Interviewer: The target is a DUF1194 domain-containing protein from Alphaproteobacteria: MRTVPALLAACLAFWLPPSVGKAQAAEMPVDVELVLAVDVSWSMDRAEQEIQRDGYIAALRSPEVQKAIADGIHGKVALTYVEWAGELSQAVVIPWTLVDGKEAAESFAYRLSNAEPDRLRRTSIAAAIDFVAPMFENNGFEGIRRVIDISGDGPNNQGRPVTQARDAAVARGIVINGLPLMTRGGYDAGWGSIEHLDRYYTDCVIGGPGAFMIPVNEWGQFPDAVRRKLVIELAGLWPEPPRREAMRPPAVPAAAGPQTNCRVGEEMWQRRQDR

The starting design is a 94-residue minibinder: MLEDLLRRMAPQVEVSEDDDDEESFEFVPDFDGFTIYRRMRNREELRQWLEYQELYAKHRLRRADDGDDDAEYLRRLLRLIDRIQEALDEDDDD

Co-folded model of the target and the binder:
Amino acid sequence: MRTVPALLAACLAFWLPPSVGKAQAAEMPVDVELVLAVDVSWSMDRAEQEIQRDGYIAALRSPEVQKAIADGIHGKVALTYVEWAGELSQAVVIPWTLVDGKEAAESFAYRLSNAEPDRLRRTSIAAAIDFVAPMFENNGFEGIRRVIDISGDGPNNQGRPVTQARDAAVARGIVINGLPLMTRGGYDAGWGSIEHLDRYYTDCVIGGPGAFMIPVNEWGQFPDAVRRKLVIELAGLWPEPPRREAMRPPAVPAAAGPQTNCRVGEEMWQRRQDR
Amino acid sequence: MLEDLLRRMAPQVEVSEDDDDEESFEFVPDFDGFTIYRRMRNREELRQWLEYQELYAKHRLRRADDGDDDAEYLRRLLRLIDRIQEALDEDDDD
């Protein structure tokens, strides 16, 4: 008679998981991390929202935008498309996506063309900025520039002051550019918009190094305006010198006139509520 | 002077002071029939933007053929940027 050793003794109770580096995966260098933050507020009808989305689609398919990406230091950008309206109304339509050439740009445009349209109430530019600003953190990309591109047809009328949201984003190293849609005449202070929305964007919304806006006075201009804006944002280089006949008078400086009321949208909404 | 140099980049530039005596820079270049309103609220924003311009211009210049018309524009832009940066530094030392 001899013993049968059924020896399956795991004598090492030491099960130490290997040290896994948290979120230390190498971030991909890109020229720009760009958020396209597009207003879908109720003031725009479905046809106008279609023109807006089709403008971004056409821009991404354009050789000019694709060349602007290719000519960068890394030759690639990170792009996301976000729709916003009121304080609680933000949706990531297309999450952060590498765009490193013609195929990727056209794939992004195709995804955007198939996304469901939406229409929501109110306008909070501040909440849009606050929603997208954290999206630059831990997104898998390391951009030379971080840019939020705000398009909208009215002032901030809900949420915190837009200048506070702007300044907070700029303090994080984010640049905010603008595309004010002055398609209701721009000088008509009617429902949901203001006279001089272009000055409102310049004084209240845009901020950071090289921040700019392009006013859109008619929907027919929108495709070319958004294409031009994207070329400037993505190329990162000062545009070629103006053609000799294309020069325009300077904008009227706000420093000599009445201060822009960055609370005008909230005040207009409050007056309507108080009736 | 800084304002004169900035006008060589963008002829329709405005330099003003805000409520805190900080200089603000507005540029109104007109490209391809669109008016572009560019605003930087202080000298630090202007410096960072010029650093980006320098970085991208040097990159494009390294890729350009020497006889290229774009190369001549980029060299002029870089010389102008250098002069503006020197003007910003001299004003800070005064």

Where do they meet?

Designer: The binder's third strand pairs with the backbone of target A211 and M213. Its second helix lies across target P209, I144 and I73, and several binder residues gather around target W238. Every structure and outcome here is computed, with no experimental confirmation.

Interviewer: How would you characterise binding for the E45Q mutant?

Designer: Unchanged, in the prediction. On the second helix, glutamine loses glutamate's hydrogen bond to the backbone of target G208 but still rests against G208 and P209. The charge seems dispensable, and the starting design remains the incumbent.

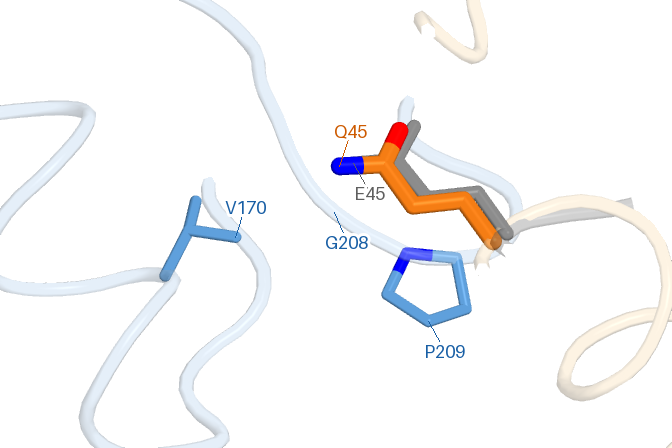
E45Q beside target G208 and P209, with the old side chain gray, the new one orange and target residues blue. Dashes in these pictures mark polar contacts in a single prediction; the text counts only contacts that most of the models share.

Interviewer: Does M9L favour binding or disfavour it?

Designer: Neither, the prediction suggests, so it is dropped. The first-helix methionine lies against target W238 and makes a backbone hydrogen bond to it. Leucine only grazes that residue, at no apparent cost.

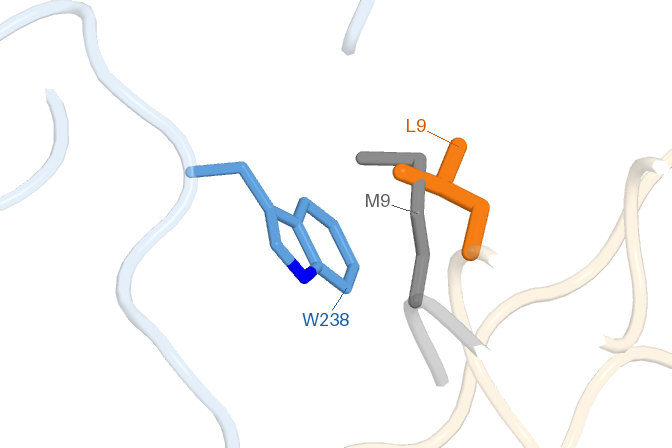
M9L beside target W238.

Interviewer: Does the D19E mutant hold the target more tightly?

Designer: Seemingly not; its predicted grip stays similar. This loop aspartate hardly reaches target Q259, and the longer glutamate finds no lasting partner. The incumbent stands.

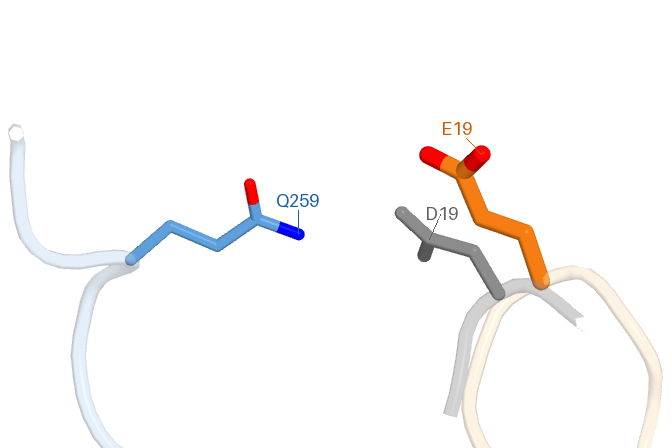
D19E with target Q259.

Interviewer: If we swap in R63K, does the binder hold on any differently?

Designer: Not really, as modelled, so arginine stays. From the second helix it hydrogen-bonds to the backbone of target A70. Lysine gives that up, suggesting the bond contributes little.

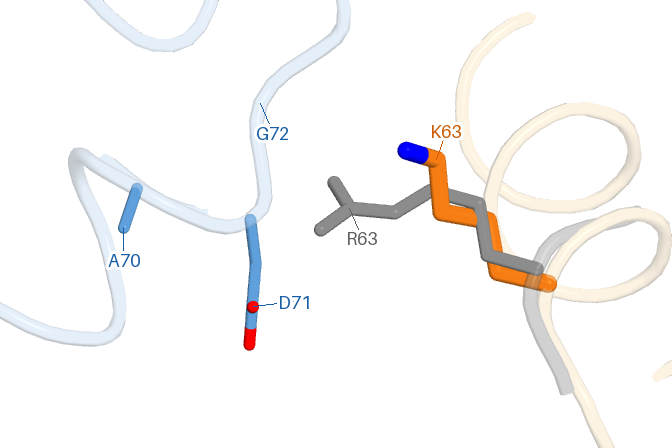
R63K near target A70, D71 and G72.

Interviewer: What is the binding outcome of F31T, I36V and Y37H together?

Designer: Predicted binding is unchanged, and these strand mutations are set aside. Threonine trades phenylalanine's contact with target P241 and P242 for a hydrogen bond to R228. Valine keeps isoleucine's hydrophobic partners, target F212, I214 and I232, and adds W238. Histidine loses tyrosine's contact with target P215 but preserves the backbone pairing with M213. Gains and losses could be cancelling.

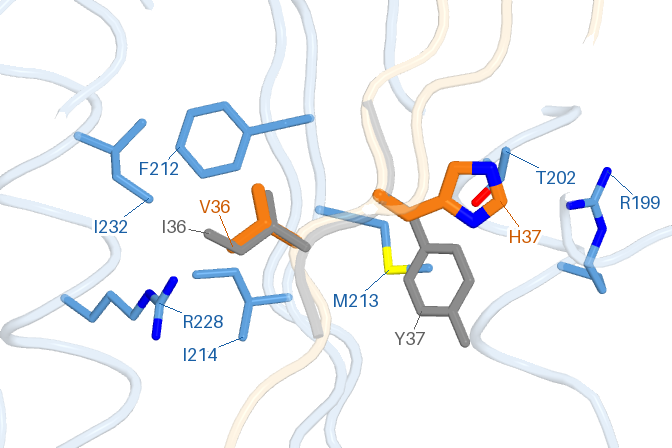
Y37H and I36V with target F212, M213, I214 and I232.

Interviewer: Does combining A10V, L55F and Y56L help binding or hinder it?

Designer: Neither, by the prediction, and the incumbent stays. Loop residue 10 loses touch with target W238. On the second helix, phenylalanine covers target I73 and I144 as leucine did. Binder L56 retains target G236 and L237 but loses tyrosine's contacts with I73 and R145, including the R145 hydrogen bond. The contacts don't explain why this is tolerated.

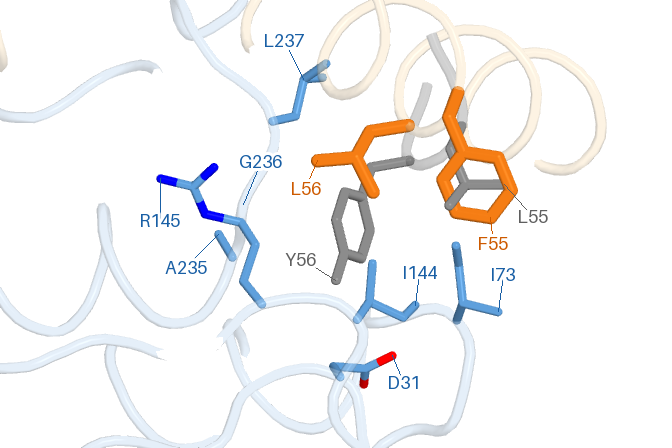
Y56L and L55F with target I73, I144, R145 and L237.

Interviewer: Does S16M tighten the grip?

Designer: Apparently not; the computed grip is similar, so serine stays. It has no stable partner from the first strand, while methionine reaches target A254, probably too small a patch to matter.

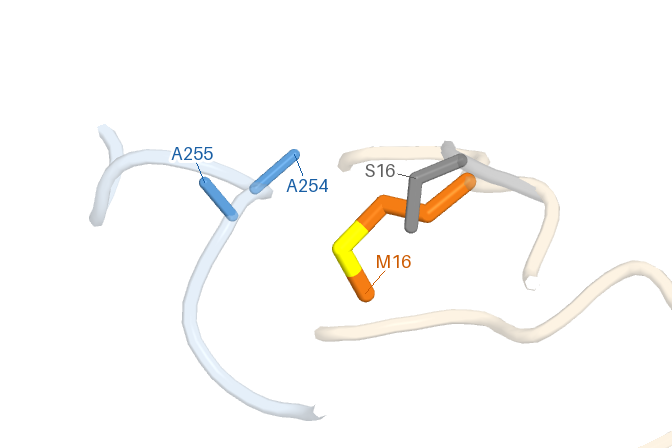
S16M near target A254 and A255.

Interviewer: With M9L, D21G and R38M swapped in, is the hold any different?

Designer: Yes, it is predicted to hold on better, and this mutant becomes the incumbent. On the third strand, methionine loses arginine's hydrogen bond to the backbone of target G210 but still nestles against G210, F212 and W238. Binder residue 9 leaves target W238, and second-strand residue 21 has no lasting contact before or after.

An uncharged side chain may suit that aromatic patch, since burying a charge is costly. M9L alone made no difference, which leaves R38M a plausible cause, but nothing separates it from D21G or a joint effect.

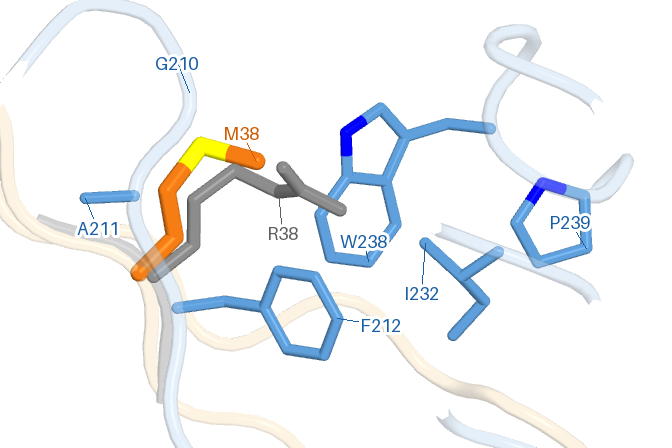
R38M with target G210, F212 and W238.

Interviewer: How does binding fare with E26R, F34L and E45L?

Designer: It is predicted to match the new incumbent, so none is kept. Reversing the charge at second-strand position 26 switches its salt bridge from target R199 to D203. On the third strand, L34 keeps target R228 and exchanges D224 and A225 for I214. Binder L45 still meets target G208 and P209. These look like even trades.

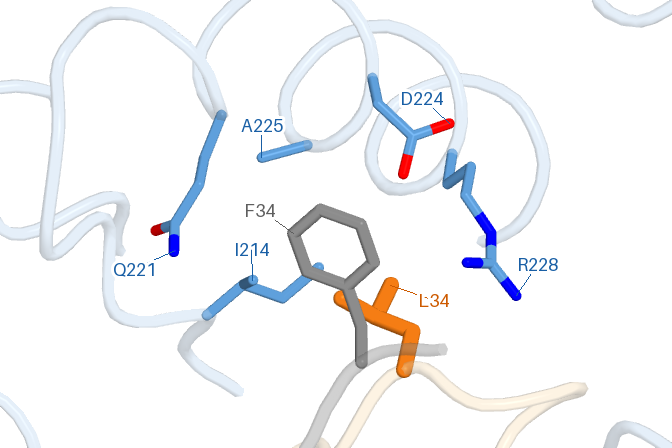
F34L with target I214, D224, A225 and R228.

Interviewer: Is D32G favourable or unfavourable for binding?

Designer: Neither, as computed, and aspartate stays. In the incumbent this loop residue makes a backbone hydrogen bond with target R228, which glycine can make without a side chain.

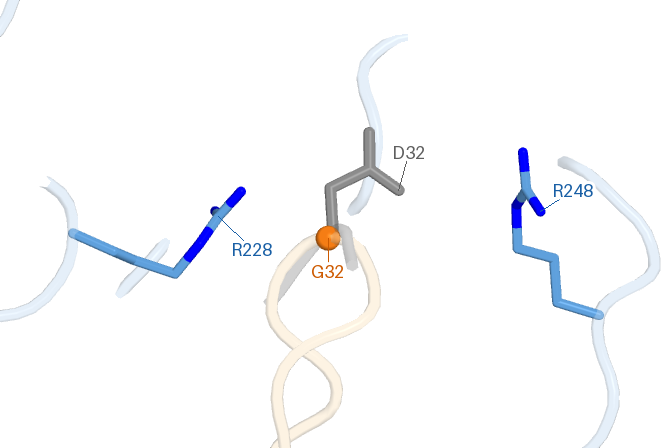
D32G with target R228 and R248.

Interviewer: Does the D30R mutant cling more tightly?

Designer: Seemingly not; its modelled grip is much the same, and it is dropped. The second-strand aspartate forms a salt bridge with target R248, whereas arginine merely brushes E240. New contacts from binder F31 and I36 to target V231 and I232, respectively, may compensate.

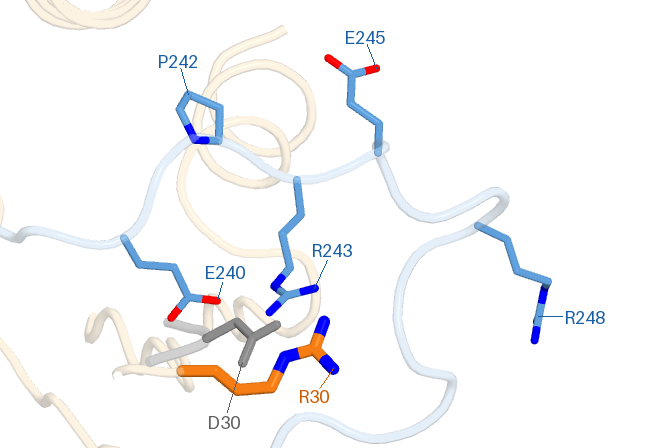
D30R with target E240 and R248.

Interviewer: If we put in D70L, does the hold change?

Designer: Not really; the prediction is as before. The third-helix aspartate sits near the similarly charged target E240. Leucine removes that pairing without gaining a contact, so any repulsion was probably mild. The incumbent stands.

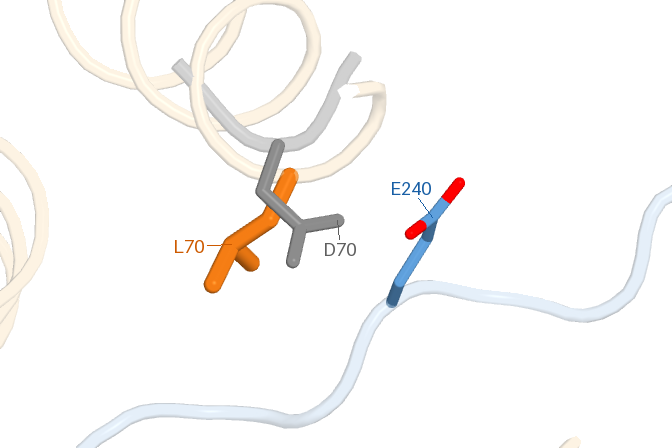
D70L with target E240.

Interviewer: How would you describe binding with F34I?

Designer: Unchanged in the prediction, so phenylalanine stays. Like leucine earlier, isoleucine touches target I214 and R228 while giving up D224 and A225. The position seems to accept several bulky hydrophobic shapes.

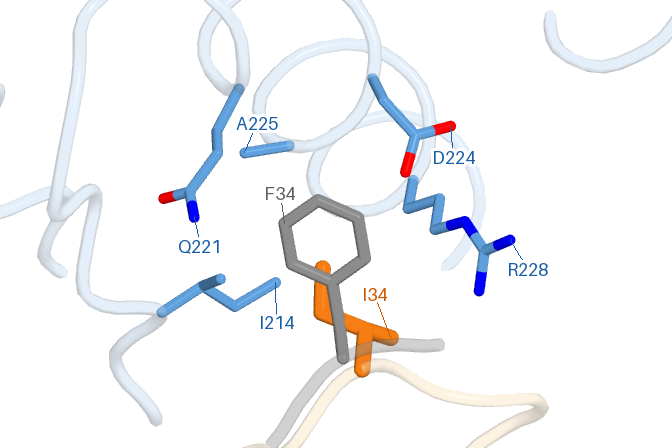
F34I with target I214, D224, A225 and R228.

Interviewer: Does L55N work for binding or against it?

Designer: Neither, as modelled, and leucine remains. It lies against target I73 and I144, whereas polar asparagine only skims I73. With phenylalanine also tolerated in a combined mutant, this position appears undemanding.

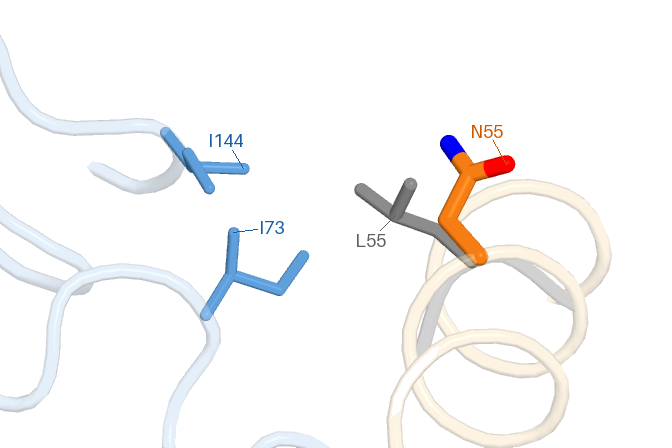
L55N with target I73 and I144.

Interviewer: Does the P29N mutant grip more firmly?

Designer: Seemingly yes; predicted binding improves, and it becomes the incumbent. Second-strand proline rests on target W238. Asparagine keeps that contact and adds a hydrogen bond to the backbone of P239. Binder L9 also regains its backbone bond to target W238, binder F27 meets that same tryptophan, and binder P11 reaches target M247.

This single mutation earns the credit, though the reason could be the amide's new bond, release from proline's rigid backbone, or both.

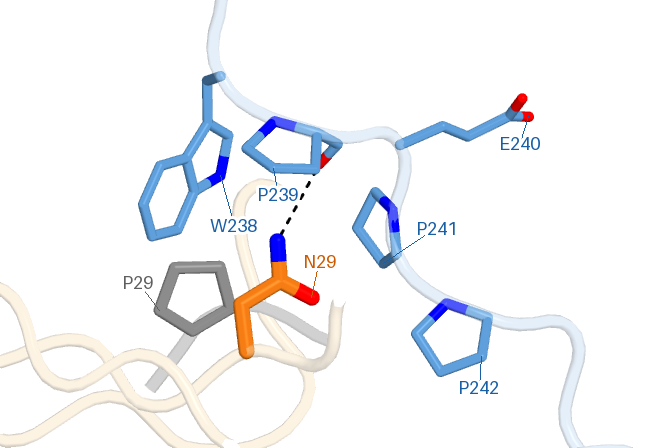
P29N with target W238 and P239.

Interviewer: Does swapping in Q53L alter the hold?

Designer: Not really; it is predicted to equal the incumbent, which stays. On the second helix, leucine retains contact with target L237 and W238 but cannot make glutamine's hydrogen bonds to the G236 and W238 backbone. Packing may be enough here.

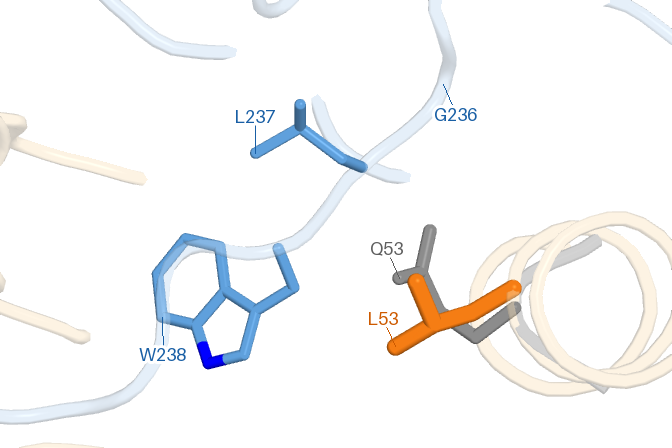
Q53L with target G236, L237 and W238.

Interviewer: Which design comes out best overall?

Designer: The one carrying M9L, D21G, P29N and R38M, predicted to bind far better than the start, with a confidently modelled interface: MLEDLLRRLAPQVEVSEDDDGEESFEFVNDFDGFTIYMRMRNREELRQWLEYQELYAKHRLRRADDGDDDAEYLRRLLRLIDRIQEALDEDDDD

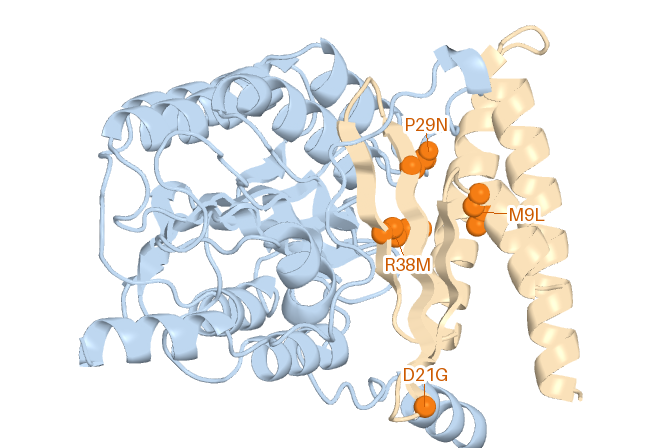
The final complex, with the target pale blue, the binder pale orange and side chains that differ from the start as orange spheres.

Interviewer: What does this target want from a binder?

Designer: The predictions favour a strand paired with target M213 and A211 through binder positions 37 and 39, with hydrophobic side chains at 34, 36 and 38 facing the surface around target F212, I214 and W238. Methionine at 38 fits that picture, though its benefit is never isolated. Alongside, binder W49, Y52 and Y56 supply broad helix contacts, but the first two are never varied and Y56 can give way to leucine in combination.

The clearest preference is for asparagine over proline at binder position 29, touching target W238 while bonding to the neighbouring backbone. No mutant is predicted to be plainly worse, so nothing is shown to be forbidden. What to avoid is relying on peripheral charge changes or small added contacts, which bring no predicted gain here.